Designing a minibinder for a putative bacterial restriction endonuclease domain

The target is a bacterial protein containing a putative restriction endonuclease domain, and the binder is an 89-residue miniprotein.

Target sequence: MIEAPIPTLPPLELPTEDDIPMENAWHRMQMDLLIESLLYYWRDRNDFFVGGNMFIYYSLEQAQSVVEGRPLYRGPDFFVVKGVDGSKPRDCWIVWAEGGRYPDVIIEFLSPTTAENDRTVKKALYEQVFGTEEYFWYDPLTQELKGFELVRGHYKPKRANRQGWLWSEMLEAWLGVWEGEYQRRQLAWLRMYDREGQLIPTYAEAAVQQAEAERLRAEAERLRAERAEAELQRLKAMLREHGIEQESSTNGGI

Starting binder: MSKQEELLEKIKEFLFELSGGEEPKLEHFQPDEDGSLRLSYMSKDKLFRVFIDEDAEAVLMVNHKNGRYKKYEAYLEDGELVAKLLSES

In silico complex, binder last:
């Protein structure tokens, strides 16, 4: 992948990763599930970037802290930036190299070691420094889903619908808990639902759904062909009987 | 000229002063369905993000590359810009 240039910073190389992996396998799978679903949902557009578990560089002080191995901040578990060329490869998000663009949506997946920080310190960072339009967190242990929207510079809590889902204006989708199997794990996953309330599939799930629809259509066409052939044979039999009867009665098949 | 346009022109003068006399470059402009406007401007060391609602009241976020920020509420009073500091690092 091609790194983004940093034309206004001192001559130093910005790390795109470190030796600290995501906290556990669930975090990686949850991030991938959302990314794969959004890529399917917005498959006909290229004006967004979706990522996660990657550095966001937003100041010289913070960038220097990462270079020194004591990062003041790394990045969110999941984020979306709208209004950018989505095909440009990025190994990190560099605000100054992206026209001053910060994430429009951030979702943090809570863990016992990060929950307090995500609810307090990161919330303040996203509200006051990033100005991120929507911030959500999801705790898989309690299934707590919370969301905030930025209104006149301050986060206001989002209200859930009857199903406990939160509407995201930025994603144009409901965020909600879905109990099901993903990557062989039966868990309570955070997923997206469209405006009509239909689960937004991953690309793989959509391919399976399309294959089943094609199988059902082919079976329907087979049954229609069988019925049409049976009707044709019935009509042929009726024509033979009618011609045979007419030949017998008129002695002439005229 | 609309009240939003008048406010924006005064805000741009304020941004010019905050940039130390450098004209900030417009990087992003988005009108919203409710009539509000979102704009981003950039100078050498500052990012300015402007939100103007349909009643011509604005929030201005100023982010310095060193990580410091200031947030203002802005509006016109008797044709003059009022910019109130809401928060800062």
């Amino acid at each position: 992948m091609i790194e983004a240039p940093i034309p206004t910073l001192p001559p130093l190389e910005l790390p795109t990763e470190d030796d600290i992996p995501m906290e556990n396998a669930w975090h990686r799978m949850q991030m991938d599930l959302l990314i794969e679903s959004l890529l399917y949902y917005w498959r006909d557009r290229n004006d967004f970037f979706v990522g996660g578990n990657m550095f966001i560089y937003y100041s010289l002080e913070q960038a220097q802290s990462v270079v020194e191995g004591r990062p003041l901040y790394r990045g969110p578990d999941f984020f979306v930036v709208k209004g950018v060329d989505g095909s440009k490869p990025r190994d990190c998000w560099i605000v100054w190299a992206e026209g001053g663009r910060y994430p429009d949506v951030i979702i943090e997946f809570l863990s016992p070691t990060t929950a307090e920080n995500d609810r307090t310190v990161k919330k303040a960072l996203y509200e006051q420094v990033f100005g991120t339009e929507e911030y959500f967190w999801y705790d898989p242990l309690t299934q707590e889903l919370k969301g905030f929207e930025l209104v006149r510079g301050h986060y206001k809590p989002k209200r859930a619908n009857r199903q406990g889902w939160l509407w995201s204006e930025m994603l144009e989708a409901w965020l909600g808990v879905w109990e099901g199997e993903y990557q062989r794990r039966q868990l309570a996953w955070l997923r997206m639902y469209d405006r009509e309330g239909q689960l937004i599939p991953t690309y793989a799930e959509a391919a399976v759904q399309q294959a089943e629809a094609e199988r059902l259509r082919a079976e329907a066409e087979r049954l229609r062909a069988e019925r049409a052939e049976a009707e044709l044979q019935r009509l042929k039999a009726m024509l033979r009987e009618h011609g045979i009867e007419q030949e017998s009665s008129t002695n002439g098949g005229i | 000229m609309s009240k939003q346009e008048e406010l924006l022109e005064k805000i741009k003068e304020f941004l010019f002063e905050l940039s130390g006399g450098e004209e900030p470059k417009l990087e992003h402009f988005q009108p919203d369905e409710d009539g509000s406007l979102r704009l981003s401007y950039m100078s050498k060391d500052k990012l300015f993000r402007v939100f103007i609602d349909e009643d011509a009241e604005a929030v201005l976020m100023v982010n310095h590359k060193n990580g410091r920020y200031k947030k203002y509420e802005a509006y016109l009073e008797d044709g003059e810009l009022v910019a109130k500091l809401l928060s800062e690092s």

The site includes the target's W96, the loop from G99 to Y102, the stretch from Q128 to E133, and the loop bearing R152 and G153. The binder meets it mainly with β-strands. All structures and binding changes here are computed predictions, not measurements. Each variant mutates the incumbent, the best binder so far, and is compared with it.

1. Problem: Binder R38 forms a salt bridge with target E133, and binder E57 with target R152. Are R38→L and E57→D together predicted to strengthen or weaken binding? Solution: To weaken it greatly, so the starting design stays. The variant has no reliable pose. Leucine removes a charge and aspartate shortens one's reach, but their effects cannot be separated.

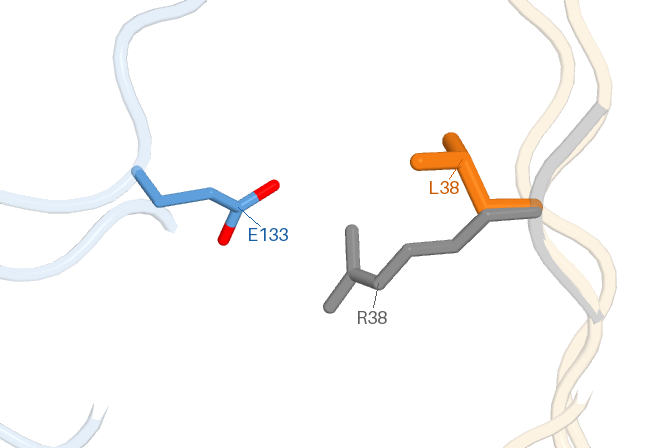
R38→L near target E133, with the variant laid onto the earlier pose, the old side chain gray, the new one orange and target residues blue. In every panel, a dashed line is a polar contact in that particular model; only those that persist from model to model count as bonds in the text.

2. Problem: Binder D32, on the first strand, makes no lasting target contact. Is D32→K going to bind worse? Solution: No, it is predicted to bind much better and becomes the incumbent. K32 only grazes target E133 and M170, while binder V59 gains contact with target G153, and binder M61 with target Q128. Replacing a negative charge with a positive one near acidic E133 probably helps.

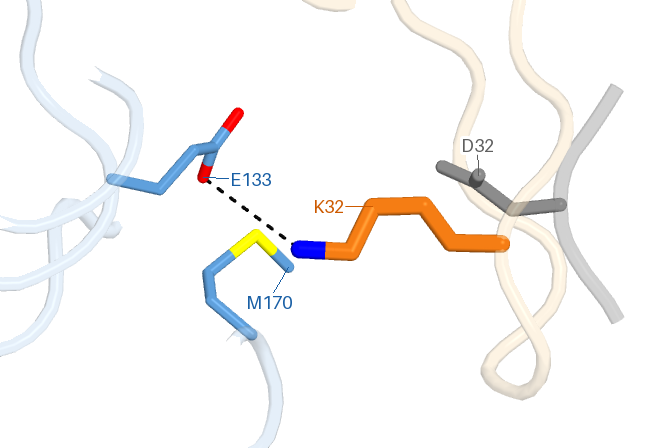
D32→K with target E133 and M170.

3. Problem: Binder R38 pairs with target E133, and binder D53 with target R152. Suppose R38→Q and D53→L were present. Would the binder become poorer? Solution: Yes, far poorer in the prediction, and both are dropped. Q38 hardly reaches E133, and L53 lies against R152 without a salt bridge. Losing both charge pairs at once may be too costly.

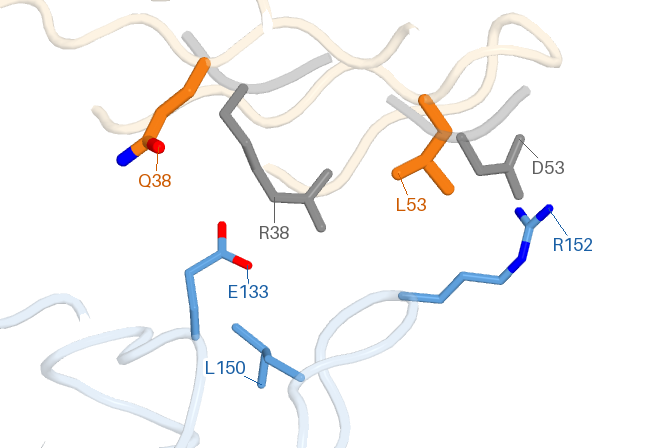
R38→Q and D53→L with target E133, L150 and R152.

4. Problem: Binder R49 rests on target Y102 and hydrogen-bonds to the target's F130 backbone, while binder G67 skims target S59. Do R49→A and G67→Q make the binder stickier? Solution: No, it is predicted to be much less sticky, and neither is kept. No dependable pose emerges. Alanine lacks arginine's reach and hydrogen-bond donors, a plausible cause, though replacing the flexible glycine could also matter.

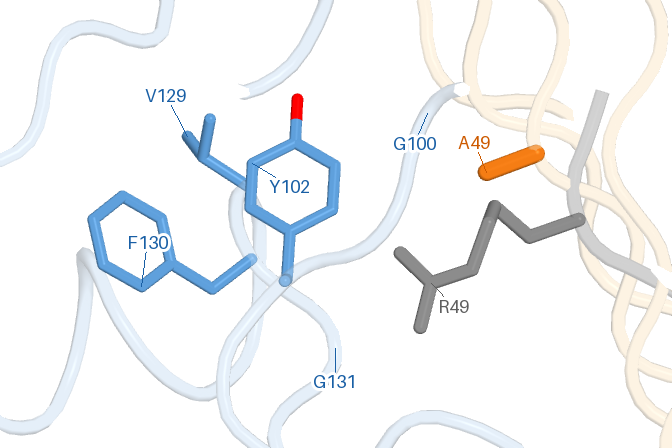
R49→A with target G100, Y102 and V129 to G131.

5. Problem: Binder H28 lies against target R101, and binder D53 pairs with target R152. Do H28→W and D53→Q affect binding? Solution: They seem to: predicted binding improves, and both are carried forward. W28 stays against R101, and both it and binder S40 gain hydrogen bonds to the target's G99 backbone. Q53 touches R152 without the salt bridge. A broad indole may suit arginine's flat, charged end, though neither mutation is tested alone.

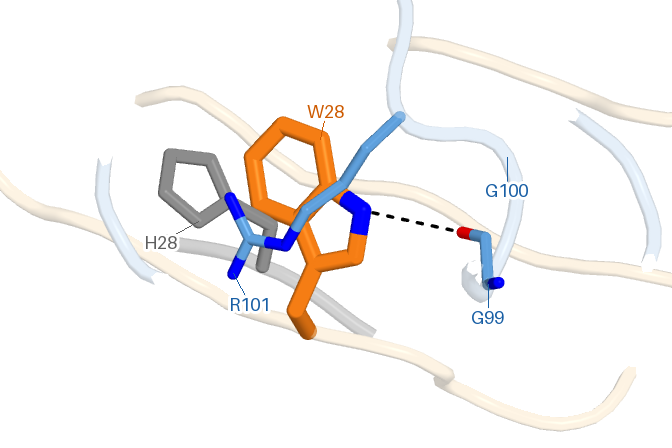
H28→W with target G99, G100 and R101.

6. Problem: Binder R49 contacts target Y102 and bonds to the target's V129 and F130 backbone, while binder E57 pairs with target R152. Are R49→H and E57→P predicted to strengthen or weaken binding? Solution: To weaken it sharply, so the incumbent stands. H49 keeps the Y102 contact but loses the backbone bonds. P57 leaves the target, and binder D55 also loses its salt bridge to R152. Histidine is probably too short, and proline may distort the fourth strand.

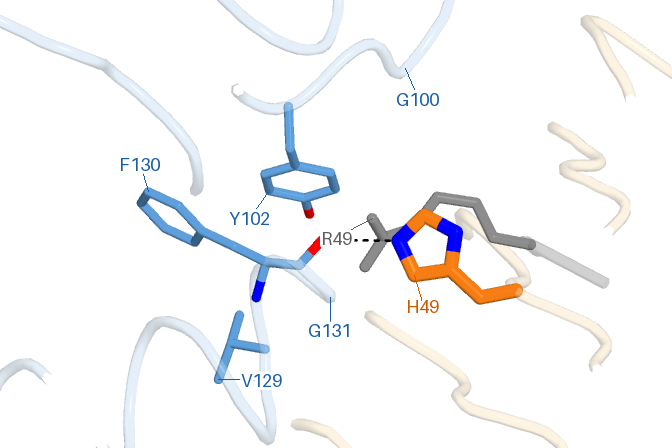
R49→H with target G100, Y102 and V129 to G131.

7. Problem: Binder M42 nestles against target W96 and G99, and binder Q53 against target R152. Is the variant with M42→Y and Q53→M going to bind worse? Solution: Yes, much worse by prediction, and it is discarded. Y42 contacts target P5 and P7 instead, and binder L47 loses target Y102. M53 still touches R152. The rigid ring may not fit where methionine does, although the change at 53 could contribute.

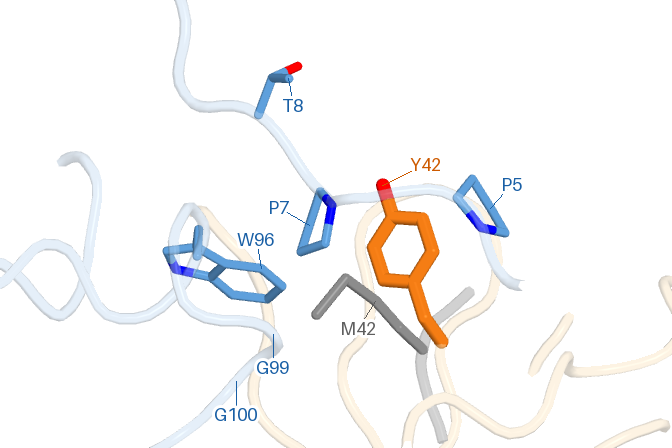
M42→Y with target P5, P7, T8, W96, G99 and G100.

8. Problem: Binder R38 holds its salt bridge to target E133. Suppose R38→T were present. Would the binder become poorer? Solution: No, it is predicted to be about as good, and the incumbent remains. T38 makes no lasting contact and binder Q53 loses target R152, but binder K32 takes over the bridge to E133. The lysine apparently compensates, so losing R38 need not by itself explain variant 3.

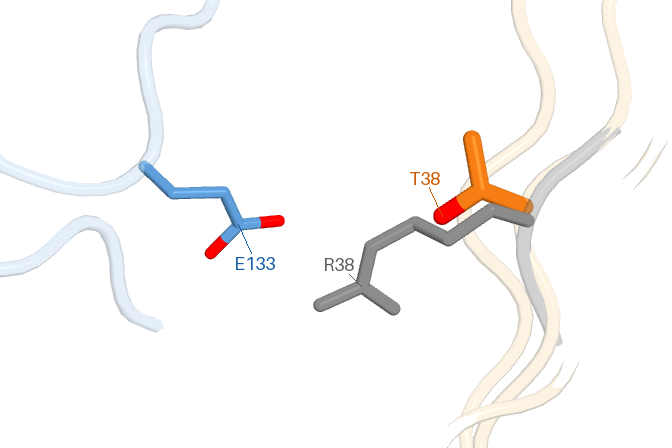
R38→T with target E133.

9. Problem: Binder K46 grazes target W96. Binder K65, in a loop, touches target L60 and W96 and bonds to L60 backbone to backbone. Do K46→R and K65→V make the binder stickier? Solution: No, predicted stickiness is about equal, and neither is adopted. R46 still grazes W96, while V65 touches target I6 and W96 and keeps the L60 bond. That bond needs no particular side chain, which may explain the tolerance.

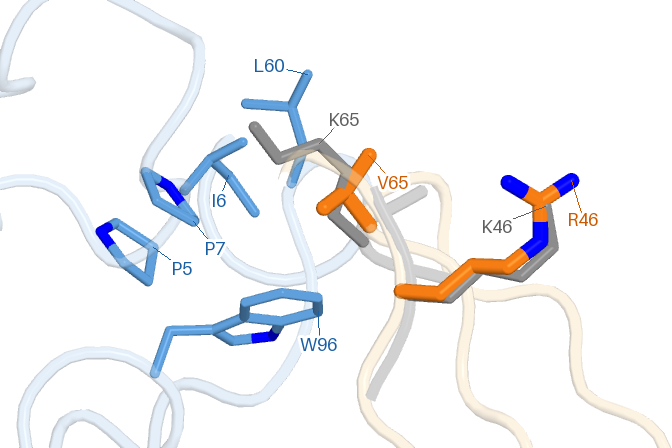
K65→V and K46→R with target P5, I6, P7, L60 and W96.

10. Problem: Binder N63, on the fourth strand, hydrogen-bonds to the target's V129 backbone. Does N63→D affect binding? Solution: It seems to: predicted binding weakens greatly, so N63 stays. D63 only brushes target W96 and V129, and binder L47, V59 and M61 lose contacts with target Y102, G153 and G131, respectively. Asparagine's amide can donate a hydrogen bond to a backbone carbonyl, whereas the similarly sized aspartate cannot and is probably repelled.

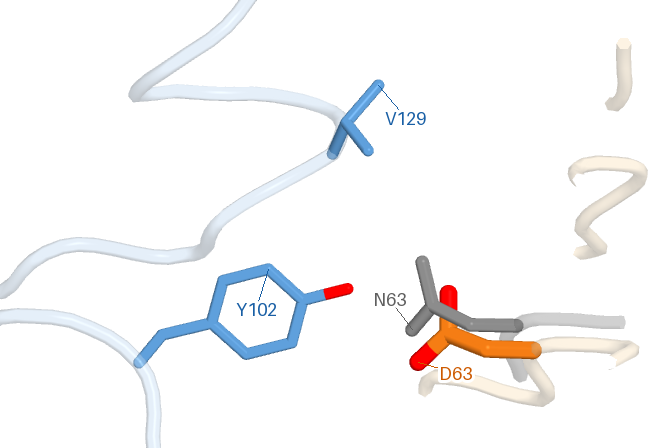
N63→D with target Y102 and V129.

11. Problem: Binder E27 touches target G99, and binder M61 lies over target V129 and G131. Are E27→T and M61→Y predicted to strengthen or weaken binding? Solution: To strengthen it, and this variant becomes the incumbent. T27 bonds to the G99 backbone, while binder W28 and S40 stop doing so. Y61 covers target Q128, V129 and G131 and bonds to the target's E127 backbone. Binder R49 shifts a bond from V129 to G131, and binder F51 gains G131 and target L150. Both new hydroxyls plausibly suit exposed backbone, so the credit stays with the pair.

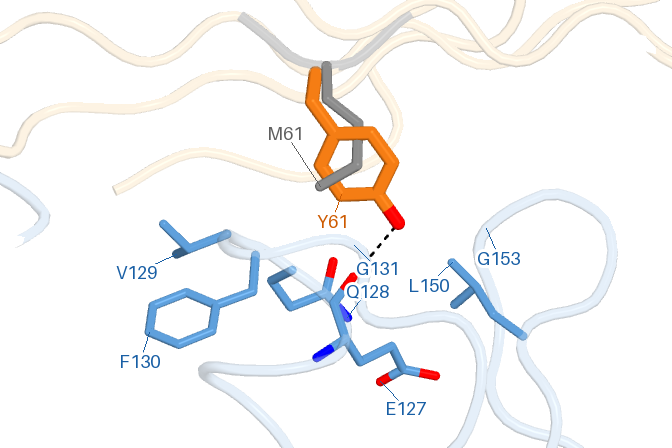
M61→Y with target E127 to G131, L150 and G153.

12. Problem: In a binder loop, S43 has no regular target contact and K44 leans on target I6. Is the variant with S43→T and K44→E going to bind worse? Solution: No, it is expected to bind about equally, and the incumbent stays. T43 remains out of contact, and E44 skims target I6 and P7. Charge probably matters little beside these nonpolar residues.

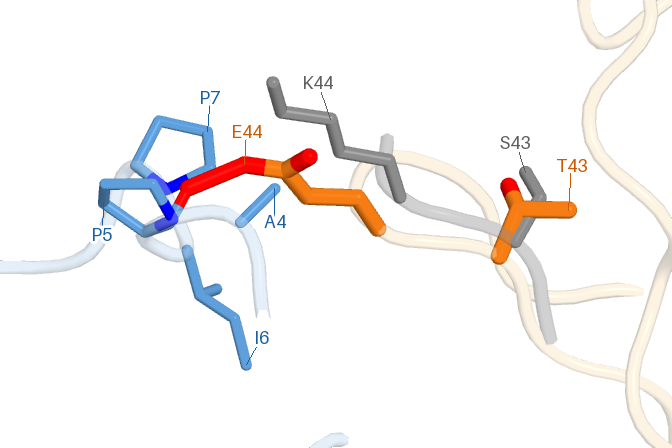
K44→E and S43→T with target A4 to P7.

13. Problem: Binder K44 touches target I6, and binder K71 hydrogen-bonds to target Q128 and the target's G153 backbone. Suppose K44→F and K71→N were present. Would the binder become poorer? Solution: No, about as good in the prediction, and neither is retained. F44 only grazes I6, while N71 bonds to the Q128 backbone and gives up G153. The ring seems to find little to cover, and one polar contact may substitute for another.

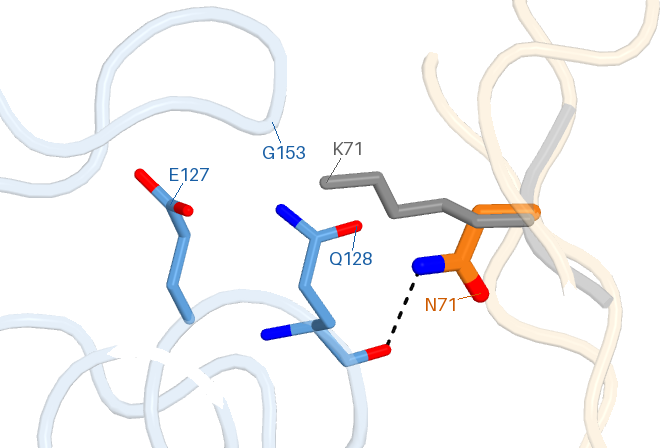
K71→N with target E127, Q128 and G153.

14. Problem: Binder R49 rests on target Y102 and bonds to the target's F130 and G131 backbone. Binder Y61 spans target E127 to V129 and G131. Do R49→T and Y61→P make the binder stickier? Solution: No, it is predicted to be far less sticky, and both are dropped. The pose becomes too uncertain to assign contacts. Threonine likely cannot reach the backbone, while proline removes the ring and may disrupt the strand.

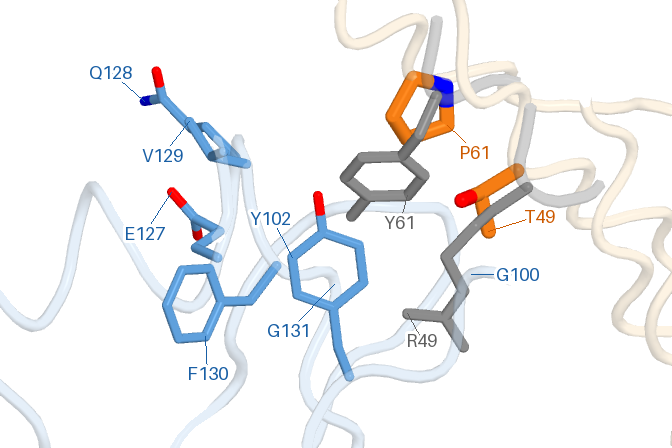
Y61→P and R49→T with target G100, Y102 and E127 to G131.

15. Problem: Binder K65 touches target L60 and W96 and shares a backbone bond with L60. Does K65→T affect binding? Solution: It doesn't appear to in the prediction, so K65 stays. T65 keeps that bond and touches target P7, while binder L47 loses target G100 and Y102. As with valine, the main chain seems to matter more than the side chain.

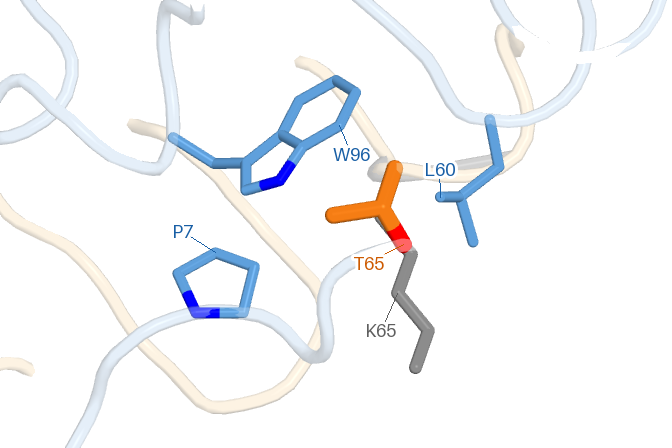
K65→T with target P7, L60 and W96.

The best design is variant 11, carrying E27→T, H28→W, D32→K, D53→Q and M61→Y. Its modelled interface is confident, and its predicted binding is far better than the starting design's.

Final binder: MSKQEELLEKIKEFLFELSGGEEPKLTWFQPKEDGSLRLSYMSKDKLFRVFIQEDAEAVLYVNHKNGRYKKYEAYLEDGELVAKLLSES

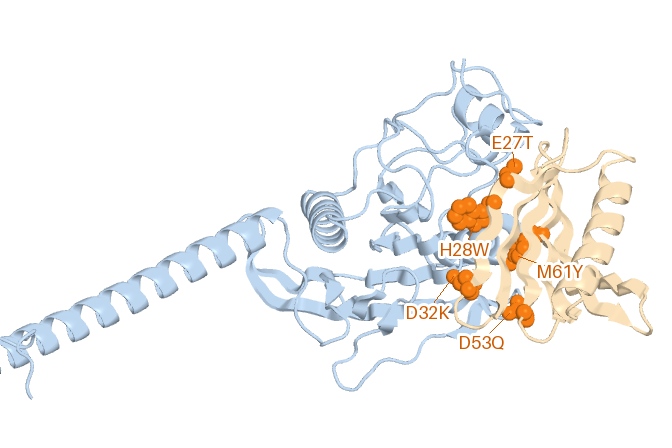
The final complex, with the target pale blue, the binder pale orange and side chains that differ from the start as orange spheres.

The predictions favor hydrogen-bond donors facing the target's backbone from E127 to G131: N63, the long R49 and the aromatic Y61. They also favor T27 and W28 at the target's G99 to R101 loop, flexible nonpolar M42 and L47 against target W96, and positive charge near target E133, from K32 or R38. At target R152, the best design keeps acidic D55 and E57 beside neutral Q53. Binder positions 43, 44, 46, 65 and 71 tolerate the substitutions tried.

The clearest thing to avoid is aspartate at 63. Shorter residues at 49, proline at 57 or 61, tyrosine at 42 and nonpolar residues at 53 all accompany large predicted losses, but only in paired mutations, so their individual costs remain uncertain.